Substitutions in an antibody Fv directed at an SCP2 domain-containing protein

The target is an SCP2 domain-containing protein from Gammaproteobacteria (residues unprefixed): MQDARELLTRLPLCFKPDAAGDLSMTAQYLTQHPVYITIENGHCSAHEGLARAPDVTFRIRDDHLIKLMTGRMRGITAFLTGRLKVEGNYRLAQKLQQVFDTSRLR

The starting Fv, numbered sequentially along its heavy (H:) and light (L:) chains, is: VH: QVQLVQSGAEVKKPGASVKVSCKASGYTISTSAVNWMRQAPGQGLEWMGWIIQKLGLITYADKFQGRVTFTLDTSISTAYMELSRLRSDDTAVYYCARGQSASKYSDDLEAIWGQGTLVTVSS VL: DVVMTQSPLSLPVTLGQPASISCRSSQSLLNSNLEPDVHWYLQKPGQSPQLLIYLNSNRASGVPDRFSGSGSGTDFTLKISRVEAEDVGVYYCMQLYDSLYTFGQGTKLEIK

Predicted complex (target, then binder):
Amino acid sequence: MQDARELLTRLPLCFKPDAAGDLSMTAQYLTQHPVYITIENGHCSAHEGLARAPDVTFRIRDDHLIKLMTGRMRGITAFLTGRLKVEGNYRLAQKLQQVFDTSRLR
Amino acid sequence: QVQLVQSGAEVKKPGASVKVSCKASGYTISTSAVNWMRQAPGQGLEWMGWIIQKLGLITYADKFQGRVTFTLDTSISTAYMELSRLRSDDTAVYYCARGQSASKYSDDLEAIWGQGTLVTVSS
Amino acid sequence: DVVMTQSPLSLPVTLGQPASISCRSSQSLLNSNLEPDVHWYLQKPGQSPQLLIYLNSNRASGVPDRFSGSGSGTDFTLKISRVEAEDVGVYYCMQLYDSLYTFGQGTKLEIK
């Protein structure tokens, strides 16, 4: 049994510092129990709760997040069908896909 | 209330171009996909492509590649589909559509289609 | 280059009876980690199409529970448990594969 909060808090373990370069951002996931991810200076950490000023916010139901993170639903499918909503900086949202290897969450 | 309202019917000659507009109200048109479809008289639906302006992504169906262009004018919440070098078999009702939830926190999909725009291509 | 093939193309049904519409994809839509990207639409006479089922088995908002979707691999089915007069129209399956949509040919449902 997988849990959206658990998957999100493990996301830093999938982080690829070499792909991130100088990326600095905060991404907020509005699941049942919100989690935000900070990336700065080649480091990534996860924090439960709400960020004060996230650069991008993802609105997604817990079961859809689990499908997304475990490869059972593609990100573009989730976006096209409205299951994933993105607010804020869309370019940073696209960049996030490049800096994590989520195969370890499956 | 989310709504897509399209421009009125057009009559064109072969070789001309047509530009169909699709005005959105009740949501930010640039942040979701706008799909374009058409339906020739008595025929089924045909997907032409989609645009997501905020992501800088556009996809055209192979059949229309090179003849169709999608654009948006966010200042007036309007998407456009332009089809060039028209032929008689381009006669169809053209639709714009958005497929996403109507609520900020809902995952229910609500596809909103425009009312359709008849384009007639004849000599 | 995915093709969606619907059957039947014409479906006369007695009011109150069940109906079933099949859709077959030329490309398998399943692996162990992906949900089928198959959707169903109804175009009632004189109207724009409206979404019934998304991602194979999820009903869109406001769609009655007599409509259900199922299937896997290349074969997908829309079922109506009890056909009502308001269900008349043309039903389309639609696939999203590799960011491209493809419609089936349509199934015209009529009350006989």
């Amino acid at each position: 049994m997988q849990d959206a909060r658990e998957l999100l808090t493990r996301l830093p373990l999938c982080f690829k510092p070499d792909a991130a370069g100088d990326l600095s951002m905060t991404a907020q996931y509005l699941t049942q129990h919100p989690v935000y991810i900070t990336i700065e200076n080649g480091h990534c950490s996860a924090h439960e709760g709400l960020a004060r000023a996230p650069d991008v916010t993802f609105r997604i139901r817990d079961d859809h997040l689990i499908k997304l993170m475990t490869g059972r639903m593609r990100g573009i499918t989730a976006f096209l069908t409205g299951r994933l909503k993105v607010e804020g900086n869309y370019r940073l949202a696209q960049k996030l896909q490049q800096v994590f290897d989520t195969s370890r969450l499956r | 209330q989310v709504q897509l309202v399209q421009s009125g019917a057009e009559v064109k000659k072969p070789g001309a171009s047509v530009k169909v507009s699709c005005k959105a109200s009740g949501y930010t048109i640039s942040t979701s996909a706008v799909n374009w479809m058409r339906q020739a008289p008595g025929q089924g639906l045909e997907w032409m492509g989609w645009i997501i302006q905020k992501l800088g992504l556009i996809t055209y169906a192979d059949k229309f590649q090179g003849r169709v262009t999608f654009t948006l004018d966010t200042s007036i919440s309007t998407a456009y589909m332009e089809l060039s070098r028209l032929r008689s078999d381009d006669t169809a009702v053209y639709y714009c559509a958005r497929g996403q939830s109507a609520s900020k926190y809902s995952d229910d999909l609500e596809a909103i289609w425009g009312q359709g725009t008849l384009v007639t291509v004849s000599s | 280059d995915v093709v969606m093939t619907q059957s039947p193309l014409s479906l006369p049904v007695t009011l109150g009876q069940p109906a079933s519409i099949s859709c077959r994809s030329s490309q398998s839509l399943l692996n162990s980690n992906l949900e089928p990207d198959v959707h169903w639409y109804l175009q009632k006479p004189g109207q724009s199409p409206q979404l019934l089922i998304y991602l194979n088995s999820n009903r869109a908002s406001g769609v009655p529970d007599r409509f259900s979707g199922s299937g896997s691999g290349t074969d997908f089915t829309l079922k109506i448990s009890r056909v009502e007069a308001e269900d008349v129209g043309v039903y389309y399956c639609m696939q999203l594969y590799d960011s491209l949509y493809t419609f089936g040919q349509g199934t015209k449902l009529e009350i006989k």

All structures and binding effects described here are predicted by computation, and none has been measured.

1. The first mutant has I to K at position H:52 and L to V at position H:55. In its parent, the starting design, both residues rest on F79, and H:L55 also meets Y90 and Q94. Predicted affinity is far lower than the parent's. No reliable pose emerges, possibly because a charge and a shorter side chain suit this aromatic patch poorly.

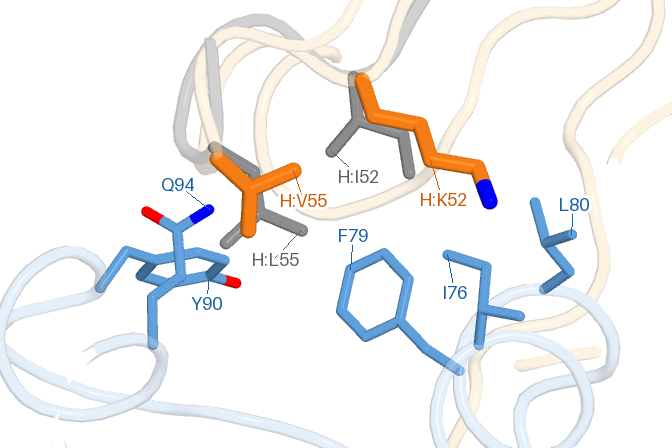
I to K at H:52 and L to V at H:55 are overlaid on the parent's pose near F79, Y90 and Q94, with old side chains gray, new ones orange and target residues blue. In every panel, a dashed line is a polar contact in that particular model; some don't hold up in repeat predictions, and the text doesn't count them.

2. S to G at position L:99 removes a side chain that grazes I76. This mutant is predicted to bind more strongly than the parent, and takes its place. The glycine lies lightly against T77 and L80, while R72 gains contact with L:L34 and loses a backbone hydrogen bond with L:E35. Glycine may let the loop settle against the target helix.

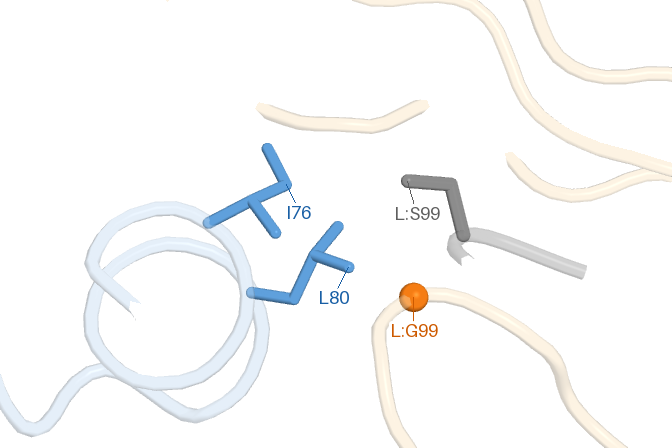
S to G at L:99 is shown with I76 and L80.

3. L to T at position H:55 and Q to S at position H:100 shorten residues that lie against F79, Y90 and Q94, and against L80, T81 and G82, respectively. In predicted binding, the advantage goes heavily to the parent. The pose shifts, with H:T55 keeping only Y90 and H:S100 finding no lasting partner. Lost packing at either site could be responsible.

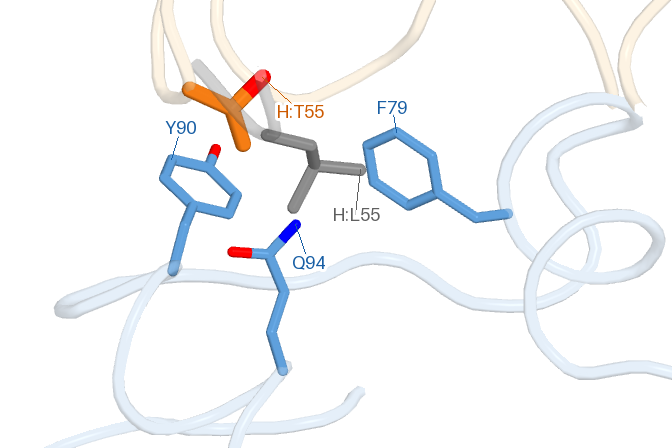
L to T at H:55 is shown with F79, Y90 and Q94.

4. K to T at position H:54 replaces a lysine that leans on Y90. After this substitution, the binder is expected to lose affinity relative to the parent. Threonine still meets Y90, but H:T31 no longer does, suggesting that the long lysine helps seat this ring against both loops.

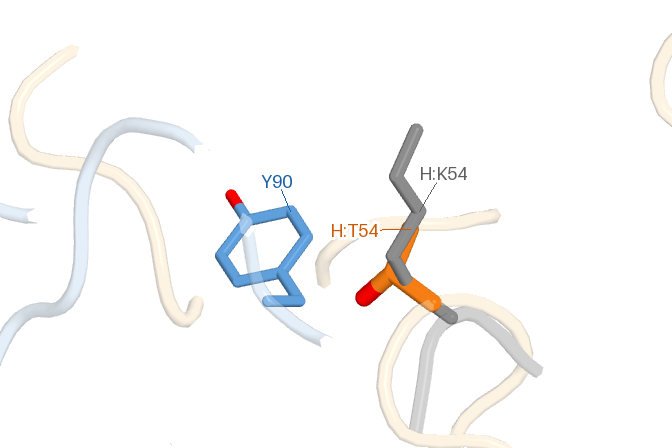
K to T at H:54 is shown with Y90.

5. Consider I to F at position H:52 with D to P at position L:37, where the isoleucine touches F79 and the aspartate forms a salt bridge with R83. The pair is predicted to worsen binding greatly. The complex cannot be placed with confidence. Proline cannot keep the salt bridge and phenylalanine may crowd F79, but their effects are not separated.

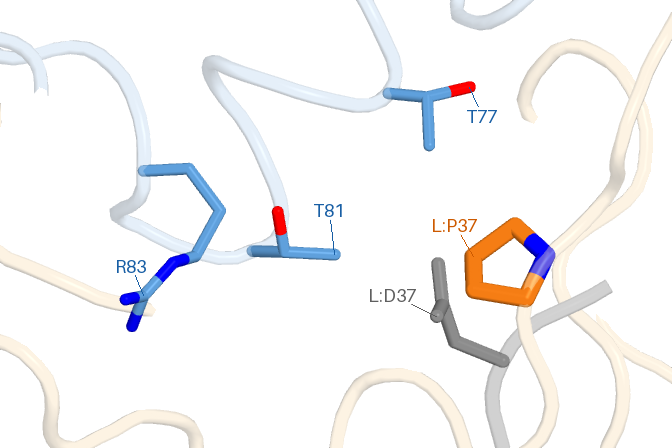
D to P at L:37 is shown with T77, T81 and R83.

6. This mutant combines L to F at position H:55, I to T at position H:58 and Q to G at position H:100. H:L55 covers F79, Y90 and Q94, H:I58 has no steady partner, and H:Q100 spans L80 to G82. The modelled complex is likely tighter than the parent's, and the mutant becomes the parent. H:F55 keeps the leucine's contacts and adds a hydrogen bond from its backbone to R91, H:G100 bonds backbone to backbone with L80, and H:T58 stays free. L:E35 also engages K67 and R72. Aromatic packing and a closer main-chain approach are both plausible contributors.

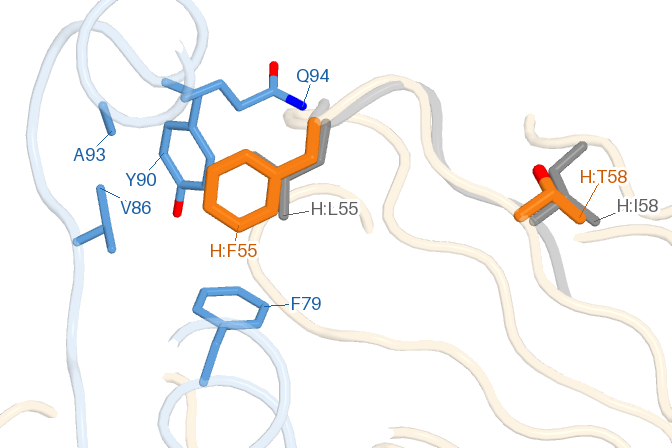
L to F at H:55 and I to T at H:58 are shown with F79, V86, Y90 and Q94.

7. Y to F at position L:101 takes the hydroxyl from a ring that only brushes L80. Computed affinity is much lower than the parent's. The phenylalanine sits more fully on L80, yet the heavy chain loses contacts with R59, T81 and R91. The hydroxyl may support the arrangement of the loops, since the local contacts do not explain the loss.

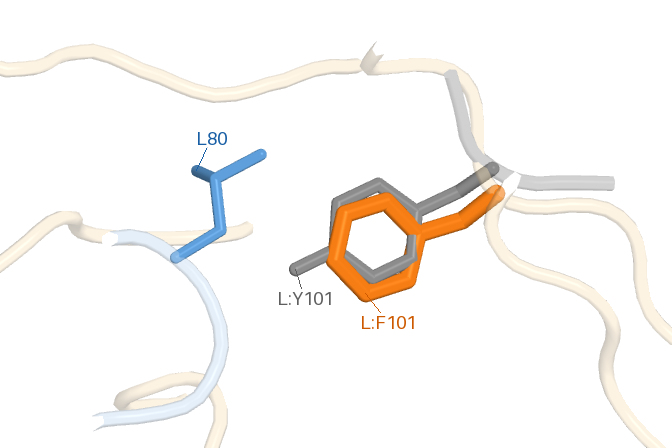
Y to F at L:101 is shown with L80.

8. D to S at position L:98 replaces an aspartate that forms a salt bridge with R74. The mutant is expected to show weaker binding than the parent. Serine scarcely reaches R74, and the missing charge pair is the likely cause.

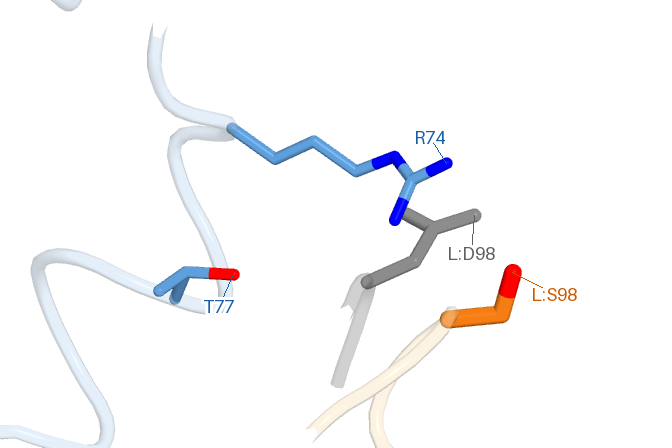
D to S at L:98 is shown with R74 and T77.

9. I to Y at position H:52 and K to Y at position H:104 alter residues lying on F79 and R59, respectively. The binding prediction strongly favors the parent. In a shifted pose, H:Y52 keeps F79 and H:Y104 hydrogen-bonds to Q32, but H:K54 leaves Y90 and H:F55 loses its bond to R91. The new contacts apparently fail to repay the displacement.

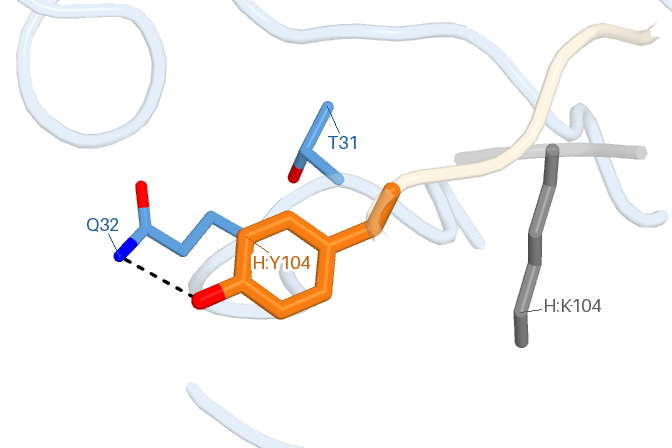
K to Y at H:104 is shown with target residues T31 and Q32, the parent overlaid on the mutant's pose.

10. L to F at position H:109 accompanies E to P at position L:35 and Y to D at position L:101. H:L109 rests on T81, L:E35 pairs with K67 and R72, and L:Y101 skims L80. After these substitutions, a large loss of affinity is predicted. No dependable pose is found. Proline removes a charge and a backbone NH, and aspartate puts a charge near a leucine, though no single cause can be assigned.

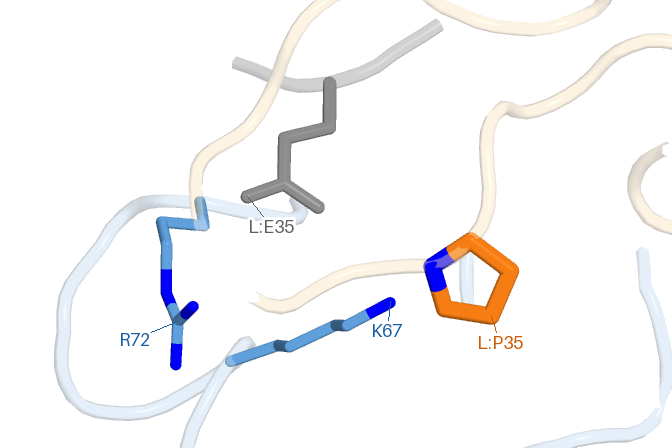
E to P at L:35 is overlaid on the parent's pose with K67 and R72.

11. Consider F to W at position H:55, S to K at position H:101 and L to I at position L:96. H:F55 covers F79, Y90 and Q94, H:S101 grazes G82 and K85, and L:L96 meets T77. The combination is predicted to weaken binding sharply. The pose moves, H:W55 lies on V86 instead of Q94 while keeping F79 and Y90, and the other two make only glancing contacts. Tryptophan may be too large here, but it is not tested alone.

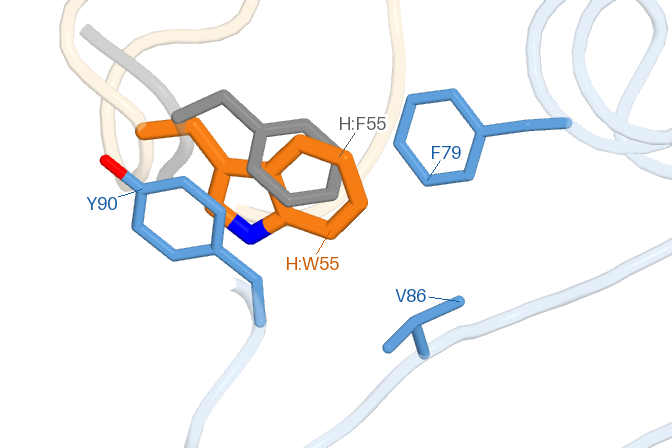
F to W at H:55 is shown with F79, V86 and Y90, the parent overlaid on the mutant's pose.

12. This mutant has K to Y at position H:54, L to Y at position H:57 and L to D at position L:34. H:K54 leans on Y90, H:L57 brushes I76 and Q94, and L:L34 lies across M73 and R74. The modelled complex is likely far looser than the parent's. In an altered pose, H:Y54 adds V86 and a hydrogen bond to the G88 backbone, and H:Y57 settles on I76, but L:D34 merely grazes K67. Lost packing at M73 and R74, and between H:F55 and Q94, may outweigh these additions.

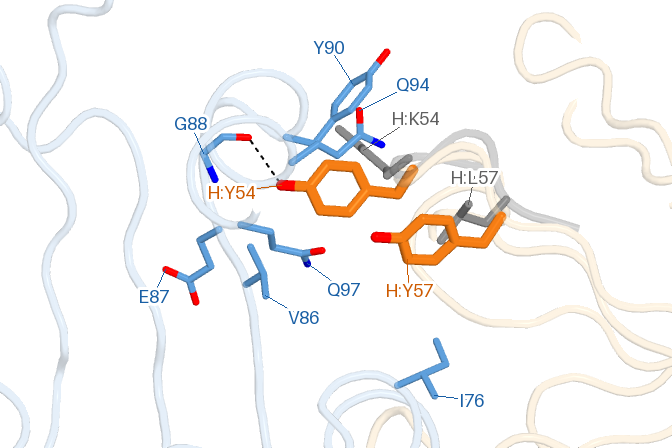
K to Y at H:54 and L to Y at H:57 are shown with I76, V86, G88, Y90 and Q94.

13. G to R at position H:100 adds a long side chain where the backbone hydrogen-bonds to that of L80. Predicted affinity falls far below the parent's. Arginine presses on L80 without that bond, and the binder shifts, giving up contacts with T81, R91 and the R72 backbone. There seems to be too little room for so large a charged group.

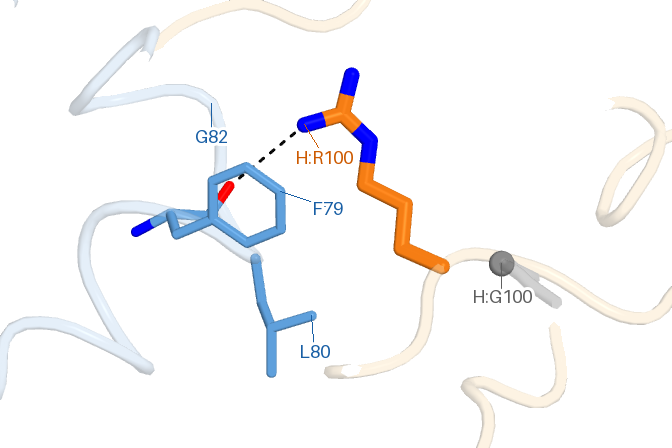
G to R at H:100 is shown with F79, L80 and G82, the parent overlaid on the mutant's pose.

14. A to W at position H:33 joins Y to Q at position H:105 and L to I at position L:96. H:A33 just reaches F79 and L80, H:Y105 has no regular partner, and L:L96 meets T77. The mutant is predicted to bind much more weakly than the parent. Its pose is uncertain, so crowding by tryptophan in an alanine's space is only a conjecture.

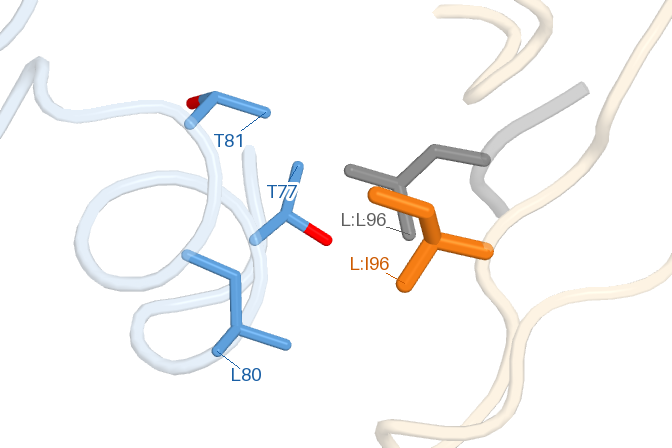
L to I at L:96 is shown with T77, T81 and L80.

15. G to I at position H:99 and E to Q at position L:35 replace a glycine that skims L80 and a glutamate paired with K67 and R72. In predicted binding, the advantage goes to the mutant, which becomes the parent. H:I99 still only skims L80, and L:Q35 has no steady contact. The backbone hydrogen bonds of H:F55 and H:G100 disappear, while the backbones of H:T31 and H:K54 bond to Y90 and R91, and H:K104 forms a salt bridge with E87. The benefit therefore seems indirect, and cannot be credited to either substitution alone.

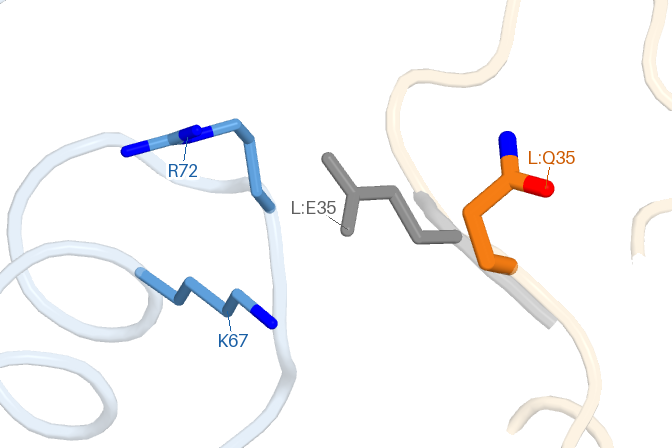
E to Q at L:35 is shown with K67 and R72.

16. Y to I at position L:101 exchanges the ring at the edge of L80 for a branched aliphatic group. After this substitution, a steep drop in affinity is expected. Isoleucine makes no lasting target contact, and contacts elsewhere with R59, R72 and R91 lapse. Together with the phenylalanine mutant, this suggests a structural role for the complete tyrosine.

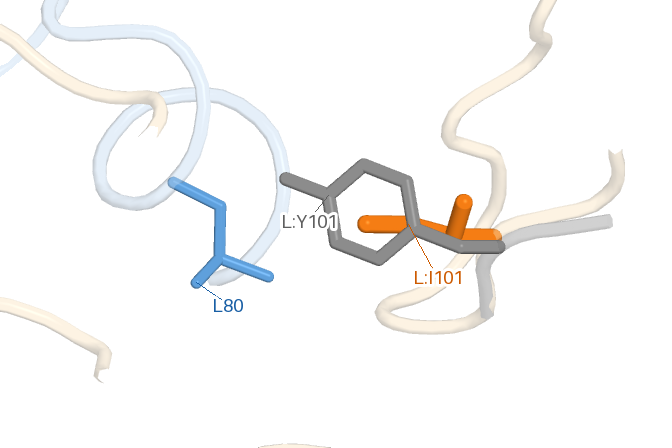
Y to I at L:101 is shown with L80.

17. Consider L to N at position H:109 with D to W at position L:98, where the leucine rests on T81 and the aspartate pairs with R74. Together they are predicted to impair binding severely. No trustworthy pose results. Removing the R74 salt bridge probably contributes, as with serine, and asparagine may be a poor substitute for nonpolar packing.

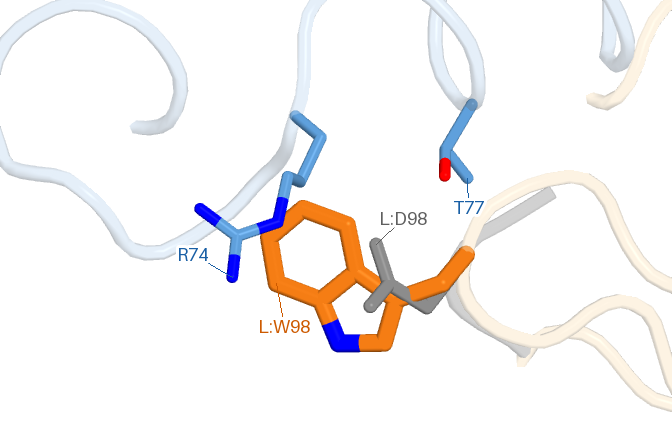
D to W at L:98 is overlaid on the parent's pose with R74 and T77.

Mutant 15, which also carries the substitutions of mutants 2 and 6, is the best design overall. Its interface is confidently modelled, and its predicted binding is far better than that of the starting design.

Its sequence is: VH: QVQLVQSGAEVKKPGASVKVSCKASGYTISTSAVNWMRQAPGQGLEWMGWIIQKFGLTTYADKFQGRVTFTLDTSISTAYMELSRLRSDDTAVYYCARIGSASKYSDDLEAIWGQGTLVTVSS VL: DVVMTQSPLSLPVTLGQPASISCRSSQSLLNSNLQPDVHWYLQKPGQSPQLLIYLNSNRASGVPDRFSGSGSGTDFTLKISRVEAEDVGVYYCMQLYDGLYTFGQGTKLEIK

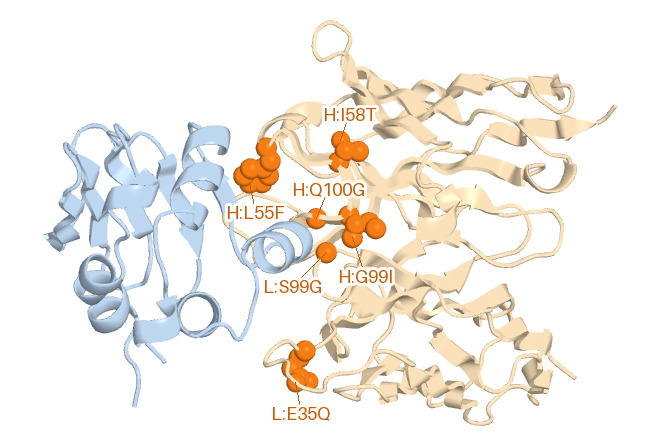
The whole final complex shows the target in pale blue and the binder in pale orange, with side chains that differ from the start as orange spheres.

The predictions favor a binder that covers the target's helical residues I76, F79, L80, T81, Y90 and Q94 with well-fitted, mostly nonpolar side chains. H:W50, H:I52, H:F55, H:L57, H:L109, L:L55 and L:L96 supply this surface, while H:T31 and the long H:K54 flank Y90, and L:L34 covers M73 and R74. Phenylalanine at H:55 and glycine at H:100 are favored as part of one combination, and glycine at L:99 on its own.

Around this core, the models favor complementary charges: L:D98 for R74, L:D37 for R83, H:D107 for R61 and K85, and H:K104 for E87. Only the first is tested in isolation, and the acid at L:35 appears dispensable, at least alongside H:I99. Tyrosine is preferred at L:101 despite its slight contact. The predictions argue against arginine at H:100, threonine at H:54 and removing the charge at L:98. Less certainly, because the substitutions come in groups, they also disfavor charged or aromatic residues at H:52, smaller residues or tryptophan at H:55, and proline at L:35 or L:37.